# Side-chain replacements in an antibody Fv modelled against an Actinomadura anti-sigma regulatory factor

The target was an anti-sigma regulatory factor (Ser/Thr protein kinase) from Actinomadura.

Target sequence, whose residues carry no prefix: MYEIHNDERFPHYRKLLLALEQTRPDRAAVLTRHVLAELNLPYEVAQRAEQFAYELLLNAYQHTTGVDLASVGDGPLPRHVRLEVGTVDLPDRTYVRVAVYDQGDPRDFQWSSARRGLTFIRGYAPHYGCEAASPYGKVVWAQI

Starting Fv, numbered sequentially along its heavy (H:) and light (L:) chains: VH: EVQLQESGPSLVKPSQTLSLTCSVTGDSVTSDDWSWIRKFPGNKLEYMGYIDLGGGTEYHPSLKSRISITRDTSKNQYYLQLNSVTTEDTATYYCASFLLIVWGAGTTVTVSS VL: DIVLTQSPATLSVTPGDSVSLSCRASQSIRYHLHWYQQKSHESPRLLIKYKKTLVSGIPSRFSGSGSGTDFTLSINSVETEDFGMYFCQQDSSDPLTFGGGTKLEIK

Computed backbone of the complex, before any changes:
Amino acid sequence: MYEIHNDERFPHYRKLLLALEQTRPDRAAVLTRHVLAELNLPYEVAQRAEQFAYELLLNAYQHTTGVDLASVGDGPLPRHVRLEVGTVDLPDRTYVRVAVYDQGDPRDFQWSSARRGLTFIRGYAPHYGCEAASPYGKVVWAQI
Amino acid sequence: EVQLQESGPSLVKPSQTLSLTCSVTGDSVTSDDWSWIRKFPGNKLEYMGYIDLGGGTEYHPSLKSRISITRDTSKNQYYLQLNSVTTEDTATYYCASFLLIVWGAGTTVTVSS
Amino acid sequence: DIVLTQSPATLSVTPGDSVSLSCRASQSIRYHLHWYQQKSHESPRLLIKYKKTLVSGIPSRFSGSGSGTDFTLSINSVETEDFGMYFCQQDSSDPLTFGGGTKLEIK
């Protein structure tokens, strides 16, 4: 019998807690905090995961639209930006995974070029990455 | 353990180019972002710029016309070059790691005729 | 440029006192605020990252708090090794900037 290996880049969810489309970064962050509060997690982990959701979504929308959502009101959001929050089992422990899918090219993504929000992720997330995502686009993710 | 050490001249004449080296031990120069910061007389700190994982750079706008940050992977070093210096460039210069957690000891550069 | 204004410029205290140092940003920087200590003849040392997170190895008498523009570094029961300069720094937007510093000195 073969064991199924979870790769931190493309893990299977132990539990998918939240899936959002066309949702503003600030609302998505609040919803992330709420779904994680029902788990027995350290407060700091839930707070950091909330911030991951905010920053990854803000980056995805800014890359997709060229518009700073902090300066824009209730205008329409692109349909092809999706947030997922869940738990994943890796060999050392269970992580909270925050992942944002968009239609961008993973080869154009740089962690350092979006340094302000993504710097927070690099500073707190033991695992993070950007990969091609089927059928068209990328996923940018962080796990804590 | 990551350690950083600045080296270069302590005295530079006006209009010359200031060149400093940061030697990195305990990590690869390609594994992180690396920064230059300076402290002026009077304790004012200025973030000068950085070189990222991919070799891209970002500079303080006031310095952009005369600053260059580069690296040499074979020597595990990164460099600051500041052209056309004036007495206002007299400062203690620091190299520092990503998130400014690890700092070099600093090197004081005086620009004087 | 985001201006960080630190106050007071100098704070004189006796060891054992508890103190608060202020950093005010010219616009919201959310949680992108960091605190450094620099003692005489030493390099700056990171104390607090992202408003409130204590860096490993920093004594628990240091703590950070604040809002998007108004931040505080607190030292509970100042010890003799705590005297020196304290700087705040933001990385919310380019260029990255530092505050002017607060000197903590013995009364």

All structures and effects reported here were computed, not measured.

## 1. Position H:32

Our model estimated that replacing D with A at position H:32, in CDR-H1, diminished binding. The replacement removed a negative charge, but neither version could be placed reliably on the target, so no contact could explain the result. The starting sequence remained the working design.

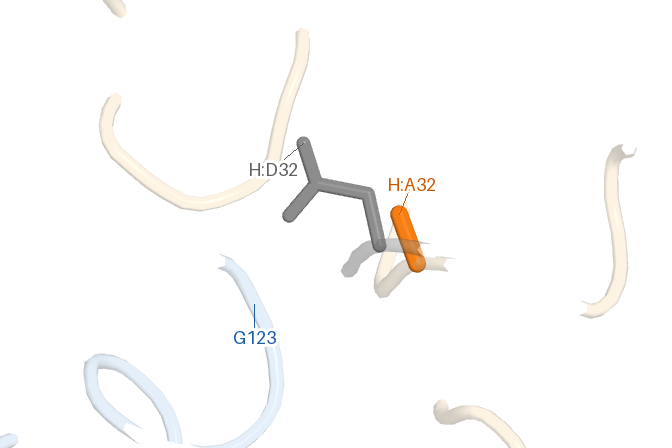
D to A at position H:32 near target G123, with the old binder laid onto the new pose (old side chain gray, new one orange, target residues blue). These views use one predicted model apiece and draw its polar contacts as dashes; the description keeps to bonds found in a majority of the models.

## 2. Positions H:32, H:33, H:50 and L:31

This step combined D to S at position H:32 and D to G at H:33 (CDR-H1), Y to K at H:50 (CDR-H2), and Y to F at L:31 (CDR-L1). When these were introduced, the predicted complex was weaker. The pose stayed uncertain and no single replacement could be blamed. All were discarded.

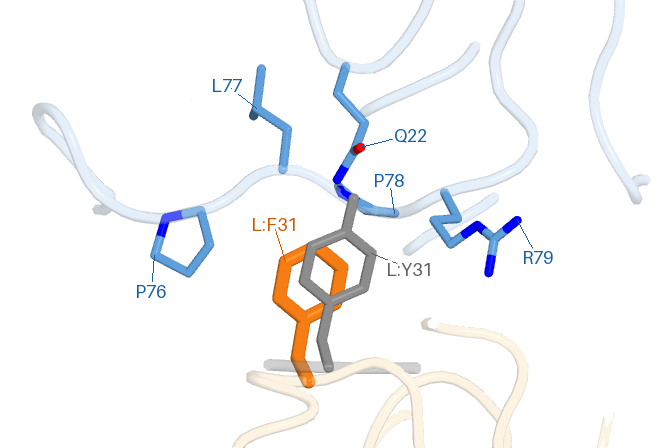
Y to F at position L:31 with target Q22 and P76 to R79, the old binder laid onto the new pose.

## 3. Positions L:31, L:50, L:52 and L:91

With Y to S at position L:31 (CDR-L1), Y to V at L:50 and K to N at L:52 (CDR-L2), and D to W at L:91 (CDR-L3), the predicted affinity fell. There was again no dependable pose from which to infer a cause, and the starting sequence was retained.

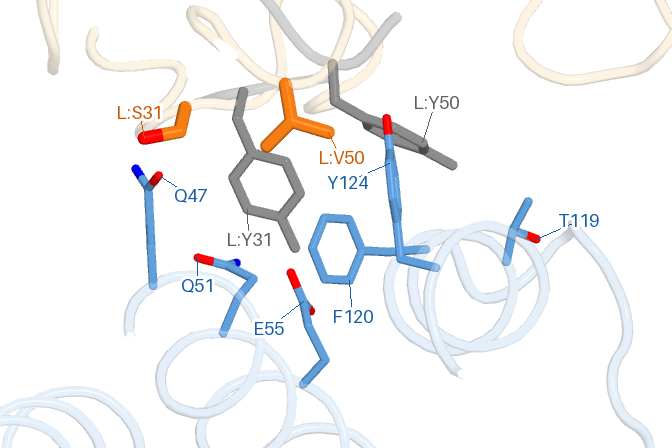
Y to V at position L:50 and Y to S at L:31, with target residues including Q51, E55, F120 and Y124.

## 4. Positions H:56, L:32, L:53 and L:94

The replacements were G to N at position H:56 (CDR-H2), H to F at L:32 (CDR-L1), T to D at L:53 (CDR-L2), and D to F at L:94 (CDR-L3). Predicted affinity improved, and this became the working design.

A well-defined pose emerged. H:N56 hydrogen-bonded to Q110 in a target loop, and L:F32 lay against R116 and G117. L:D53 formed a salt bridge with the helical residue R48 and both hydrogen-bonded to and rested against Y124. L:F94 had no persistent contact. The gain could be assigned only to the group.

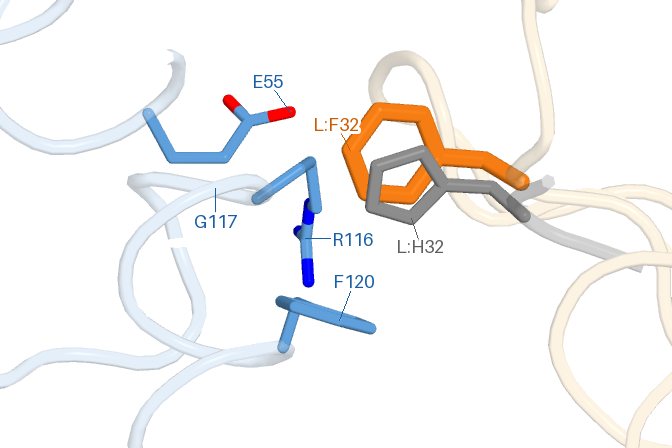
H to F at position L:32, with target E55, R116, G117 and F120.

## 5. Position H:54

G to N at position H:54, in CDR-H2, was predicted to favor complex formation and was carried forward. The glycine had made no lasting contact, whereas the asparagine grazed Q110. A neutral amide may suit this glutamine, although so light a contact explained little, particularly as neighboring H:L53 loosened its contact with R122.

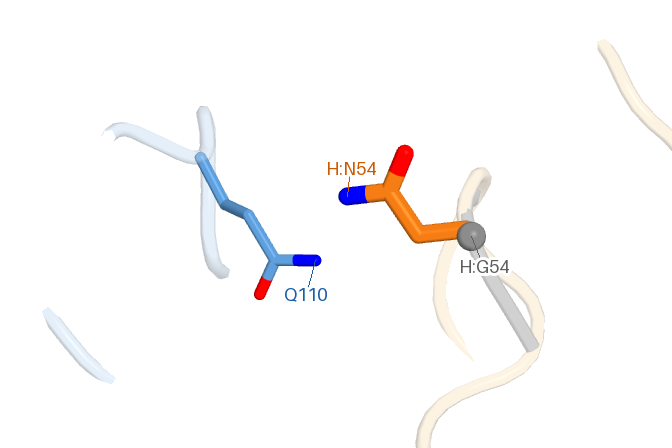
G to N at position H:54, beside target Q110.

## 6. Position L:93

S to T at position L:93, in CDR-L3, gave weaker predicted binding than the working design. The serine had brushed R116, while the threonine kept no contact, and elsewhere L:K52 gained a hydrogen bond to Q47. The branched side chain may have disturbed the loop, but the contacts offered no clear cause. Serine was kept.

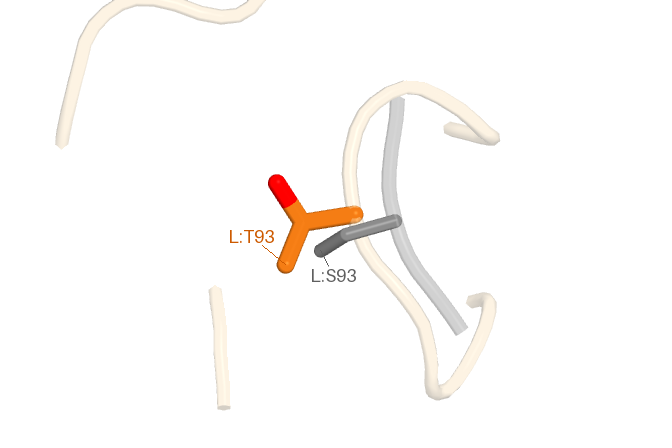
S to T at position L:93, with no target residue close enough to be drawn.

## 7. Position H:99

Our model estimated that L to S at position H:99, in CDR-H3, greatly diminished binding. The leucine's light contacts with T119 and G123 disappeared. So did the hydrogen bonds from H:N56 to Q110 and from L:Y31 to Q51, although L:K52 again reached Q47. These distant changes suggested that the leucine's nonpolar bulk helped seat the whole Fv, and it stayed in the working design.

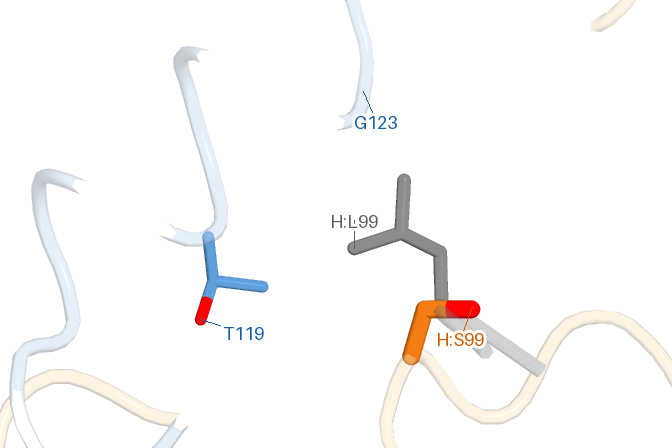
L to S at position H:99, with target T119 and G123.

## 8. Position H:53

When L to F at position H:53, in CDR-H2, was introduced, the modelled complex was much weaker. The leucine had only skimmed W111 and R122, yet with phenylalanine the Fv could no longer be placed with confidence. A larger, rigid ring may not have fitted there. The replacement was rejected.

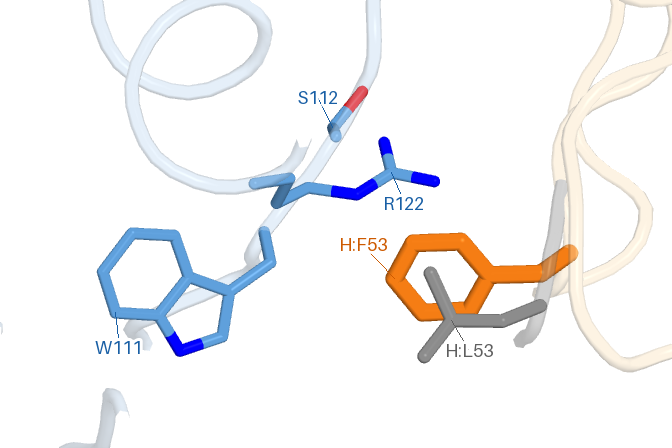
L to F at position H:53, with target W111, S112 and R122.

## 9. Position L:31

With Y to G at position L:31, in CDR-L1, the predicted affinity fell sharply. The tyrosine had lain against Q51 and F120 and hydrogen-bonded to Q51 and E55, linking two helical segments of the target. Glycine offered neither ring nor hydroxyl, and the pose became unreliable. The tyrosine appeared to be an anchor and was retained.

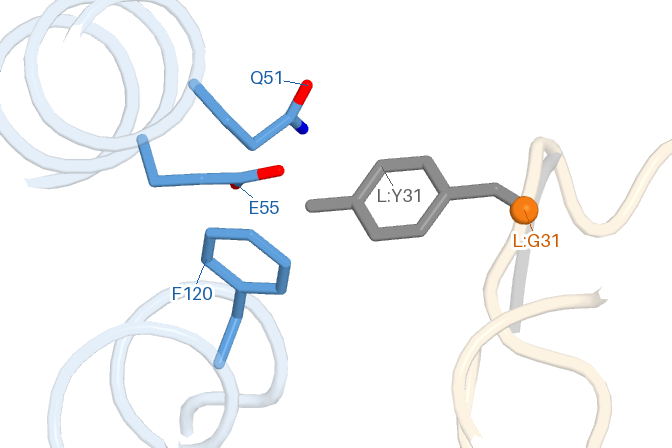
Y to G at position L:31, with target Q51, E55 and F120.

## 10. Position H:50

For Y to V at position H:50, in CDR-H2, predicted affinity improved. The tyrosine had pressed against S113 and hydrogen-bonded to the A114 backbone, whereas valine only grazed S113. However, H:D52 now lay against S113 and hydrogen-bonded to its backbone, suggesting that the smaller side chain let this target loop settle against the aspartate. L:K52 also gained a hydrogen bond to Q47, while L:Y31 lost its bond to Q51. The valine entered the working design.

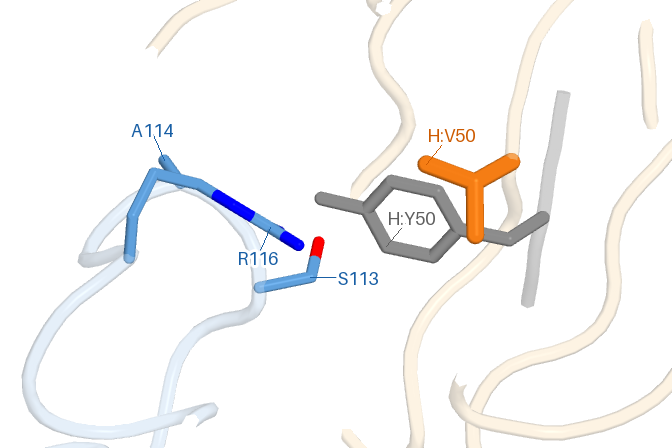
Y to V at position H:50, with target S113, A114 and R116.

## 11. Positions H:54, H:56, L:31 and L:92

Together, N to D at positions H:54 and H:56 (CDR-H2), Y to V at L:31 (CDR-L1), and S to R at L:92 (CDR-L3) were predicted to disfavor complex formation strongly. None was kept.

H:D54 lost contact with Q110, and H:D56 merely brushed it without the former hydrogen bond. L:V31 still met Q51 and F120 but could not bond to E55. L:R92 exchanged the serine's faint contact with R116 for a salt bridge to E55, and L:R30 and L:F32 gained contacts nearby. Meanwhile, H:D32 lost its salt bridge with R122 and H:D52 released S113. The light-chain gains apparently did not offset the losses, though no single cause was isolated.

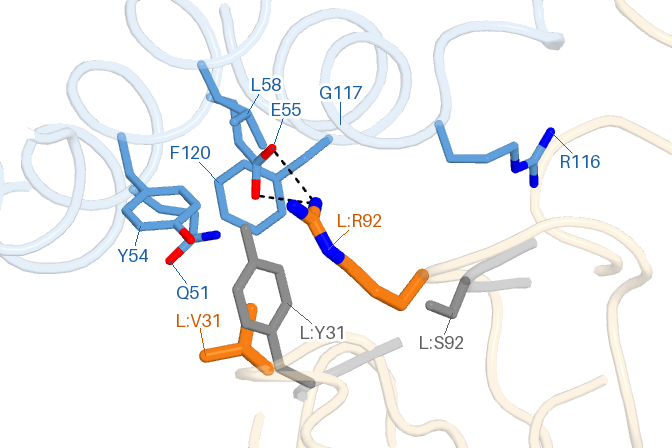
Y to V at position L:31 and S to R at L:92, with target residues including Q51, E55, R116 and F120.

## 12. Position L:52

K to N at position L:52, in CDR-L2, gave stronger predicted binding than the working design and was adopted. The lysine had hydrogen-bonded to Q47, while the asparagine made no regular contact, so the contacts did not explain the gain. Removing a positive charge from a loop that faced R48 may have helped.

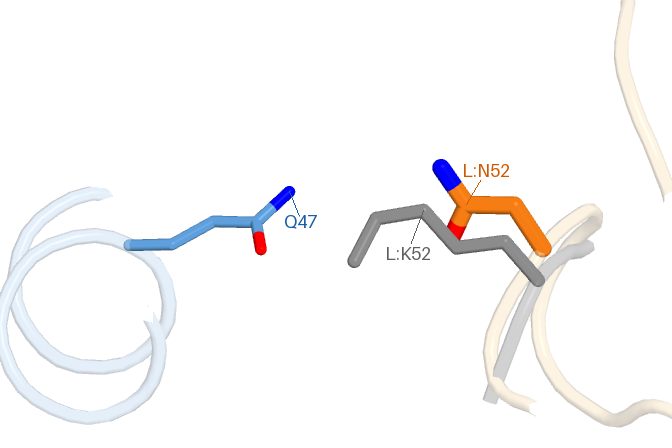
K to N at position L:52, near target Q47.

## 13. Position H:52

Our model estimated that D to K at position H:52, in CDR-H2, markedly diminished binding. The aspartate had rested on S113 and hydrogen-bonded to its backbone. Lysine made the corresponding contacts with S112 instead, and H:N56 lost its hydrogen bond to Q110. The longer, oppositely charged side chain probably shifted the fit against this loop. Aspartate was retained.

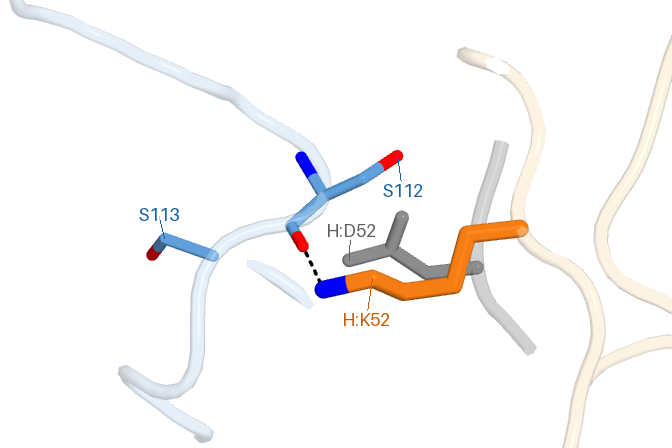
D to K at position H:52, with target S112 and S113.

## 14. Position L:53

When D to N at position L:53, in CDR-L2, was introduced, the predicted complex was far weaker. Asparagine hydrogen-bonded to R48 and Y124 but lacked the aspartate's salt bridge to R48 and its close packing with Y124. Because the two side chains are similar in shape, the charge seemed to matter, despite the like-charged E44 nearby. The working design was unchanged.

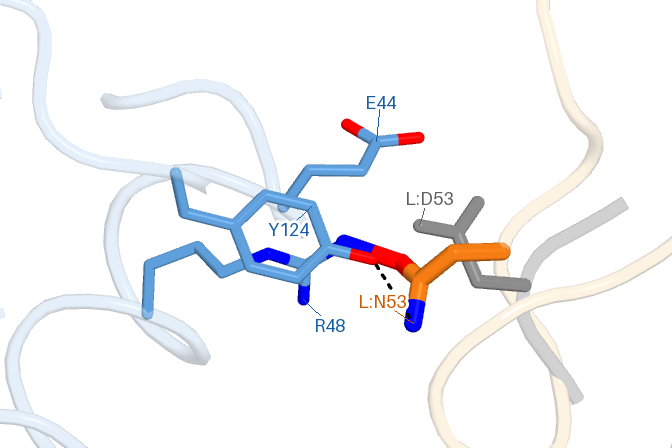
D to N at position L:53, with target E44, R48 and Y124.

## 15. Position L:31

With Y to I at position L:31, in CDR-L1, the computed affinity fell steeply. Isoleucine preserved the contacts with Q51 and F120 but not the hydrogen bond to E55. H:D52 also came away from S113, and L:F94 from R116, which it had by then come to rest against. Nonpolar bulk alone appeared insufficient here, so tyrosine stayed.

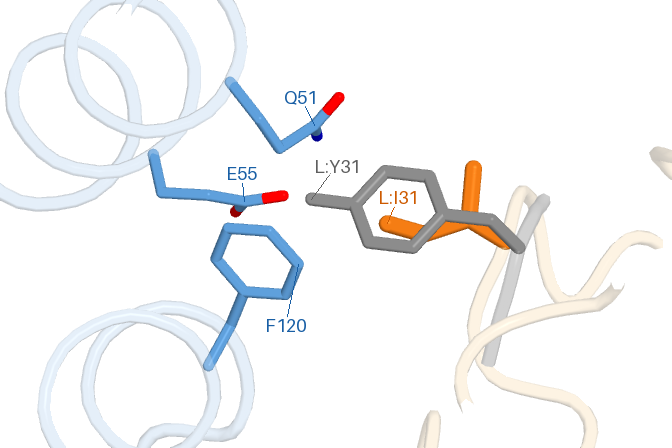
Y to I at position L:31, with target Q51, E55 and F120.

## 16. Position L:53

For D to T at position L:53, which restored the starting CDR-L2 residue, predicted affinity was compromised. Threonine hydrogen-bonded to R48 and Y124 and still lay against Y124. L:N52 and the L:Y50 backbone gained hydrogen bonds to R48, while L:Y50 lost its packing with Y124. The neutral bonds apparently did not make up for the salt bridge, though the penalty was smaller than with asparagine. Aspartate was kept.

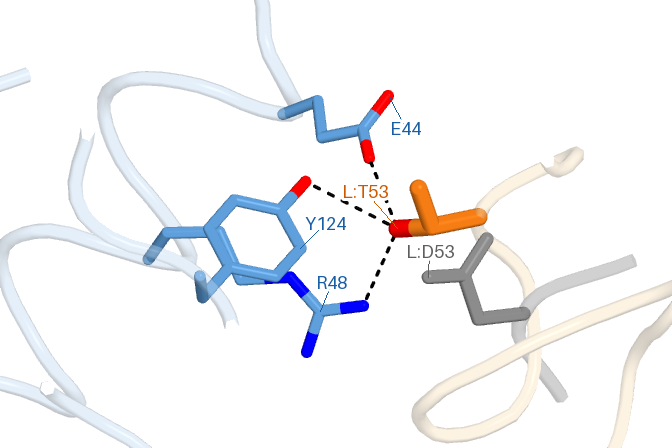
D to T at position L:53, with target E44, R48 and Y124.

## 17. Positions H:53, L:32, L:51 and L:94

The combination of L to Y at position H:53 (CDR-H2), F to H at L:32 (CDR-L1), K to E at L:51 (CDR-L2), and F to D at L:94 (CDR-L3) was predicted to disfavor complex formation strongly and was rejected.

H:Y53 lay against R122, as the leucine had, and L:E51 grazed Q47 where lysine had made no stable contact. Both phenylalanines had rested on R116. In their place, L:H32 hydrogen-bonded to E55 and L:D94 formed a salt bridge with R116. H:D52 lost S113 and H:N54 lost Q110. Either removing the rings around R116 or enlarging H:53 could have contributed, but their effects were not separated.

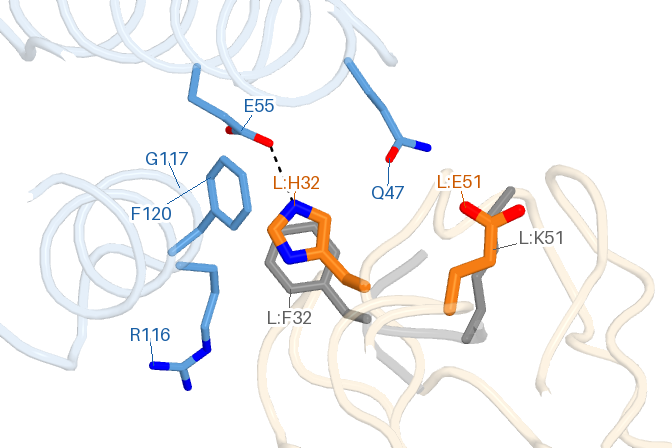
F to H at position L:32 and K to E at L:51, with target residues including Q47, E55 and R116.

## Final design and preferences of the target

The best design came from step 12 and carried H:V50, H:N54, H:N56, L:F32, L:N52, L:D53 and L:F94. It had a confidently modelled interface and far better predicted binding than the start.

Final sequence: VH: EVQLQESGPSLVKPSQTLSLTCSVTGDSVTSDDWSWIRKFPGNKLEYMGVIDLNGNTEYHPSLKSRISITRDTSKNQYYLQLNSVTTEDTATYYCASFLLIVWGAGTTVTVSS VL: DIVLTQSPATLSVTPGDSVSLSCRASQSIRYFLHWYQQKSHESPRLLIKYKNDLVSGIPSRFSGSGSGTDFTLSINSVETEDFGMYFCQQDSSFPLTFGGGTKLEIK

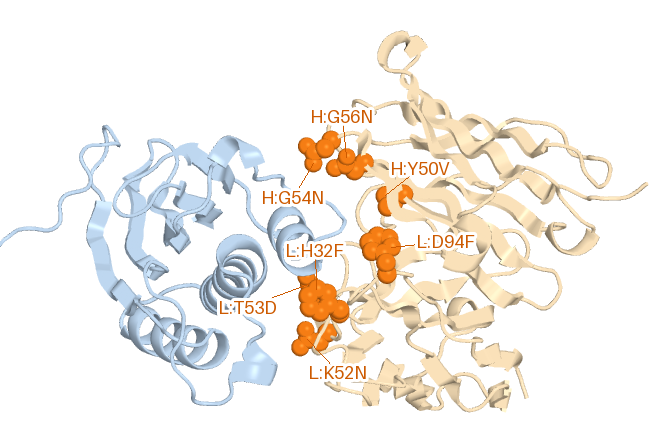
The final complex, with the target pale blue, the binder pale orange and side chains that differ from the start as orange spheres.

The predictions favored acidic partners for the target's arginines: L:D53 for R48, H:D32 and H:D33 for R122, and L:D91 for R116. Aromatic side chains covered the helical surface, with L:Y31 and L:Y50 on F120, L:F32 and L:F94 on R116, and H:F98 on T119, R122 and G123. L:Y31 and L:R30 engaged E55, while L:Y50, L:D53 and framework L:K49 met Y124. Among these, single replacements most clearly supported aspartate at L:53 and tyrosine at L:31.

Along the Q110 to A114 loop, the predictions favored asparagines at H:54 and H:56, aspartate at H:52, and valine over tyrosine at H:50. They also preferred leucine at H:53 and H:99, serine at L:93 and asparagine at L:52, despite sparse direct contacts at several of these positions.

They argued against neutralizing L:53, putting glycine or an aliphatic residue at L:31, reversing the charge at H:52, placing a ring at H:53, or shrinking H:99 to serine. New salt bridges or hydrogen bonds did not improve predicted binding in variants that also loosened the hold of CDR-H2 on the target loop.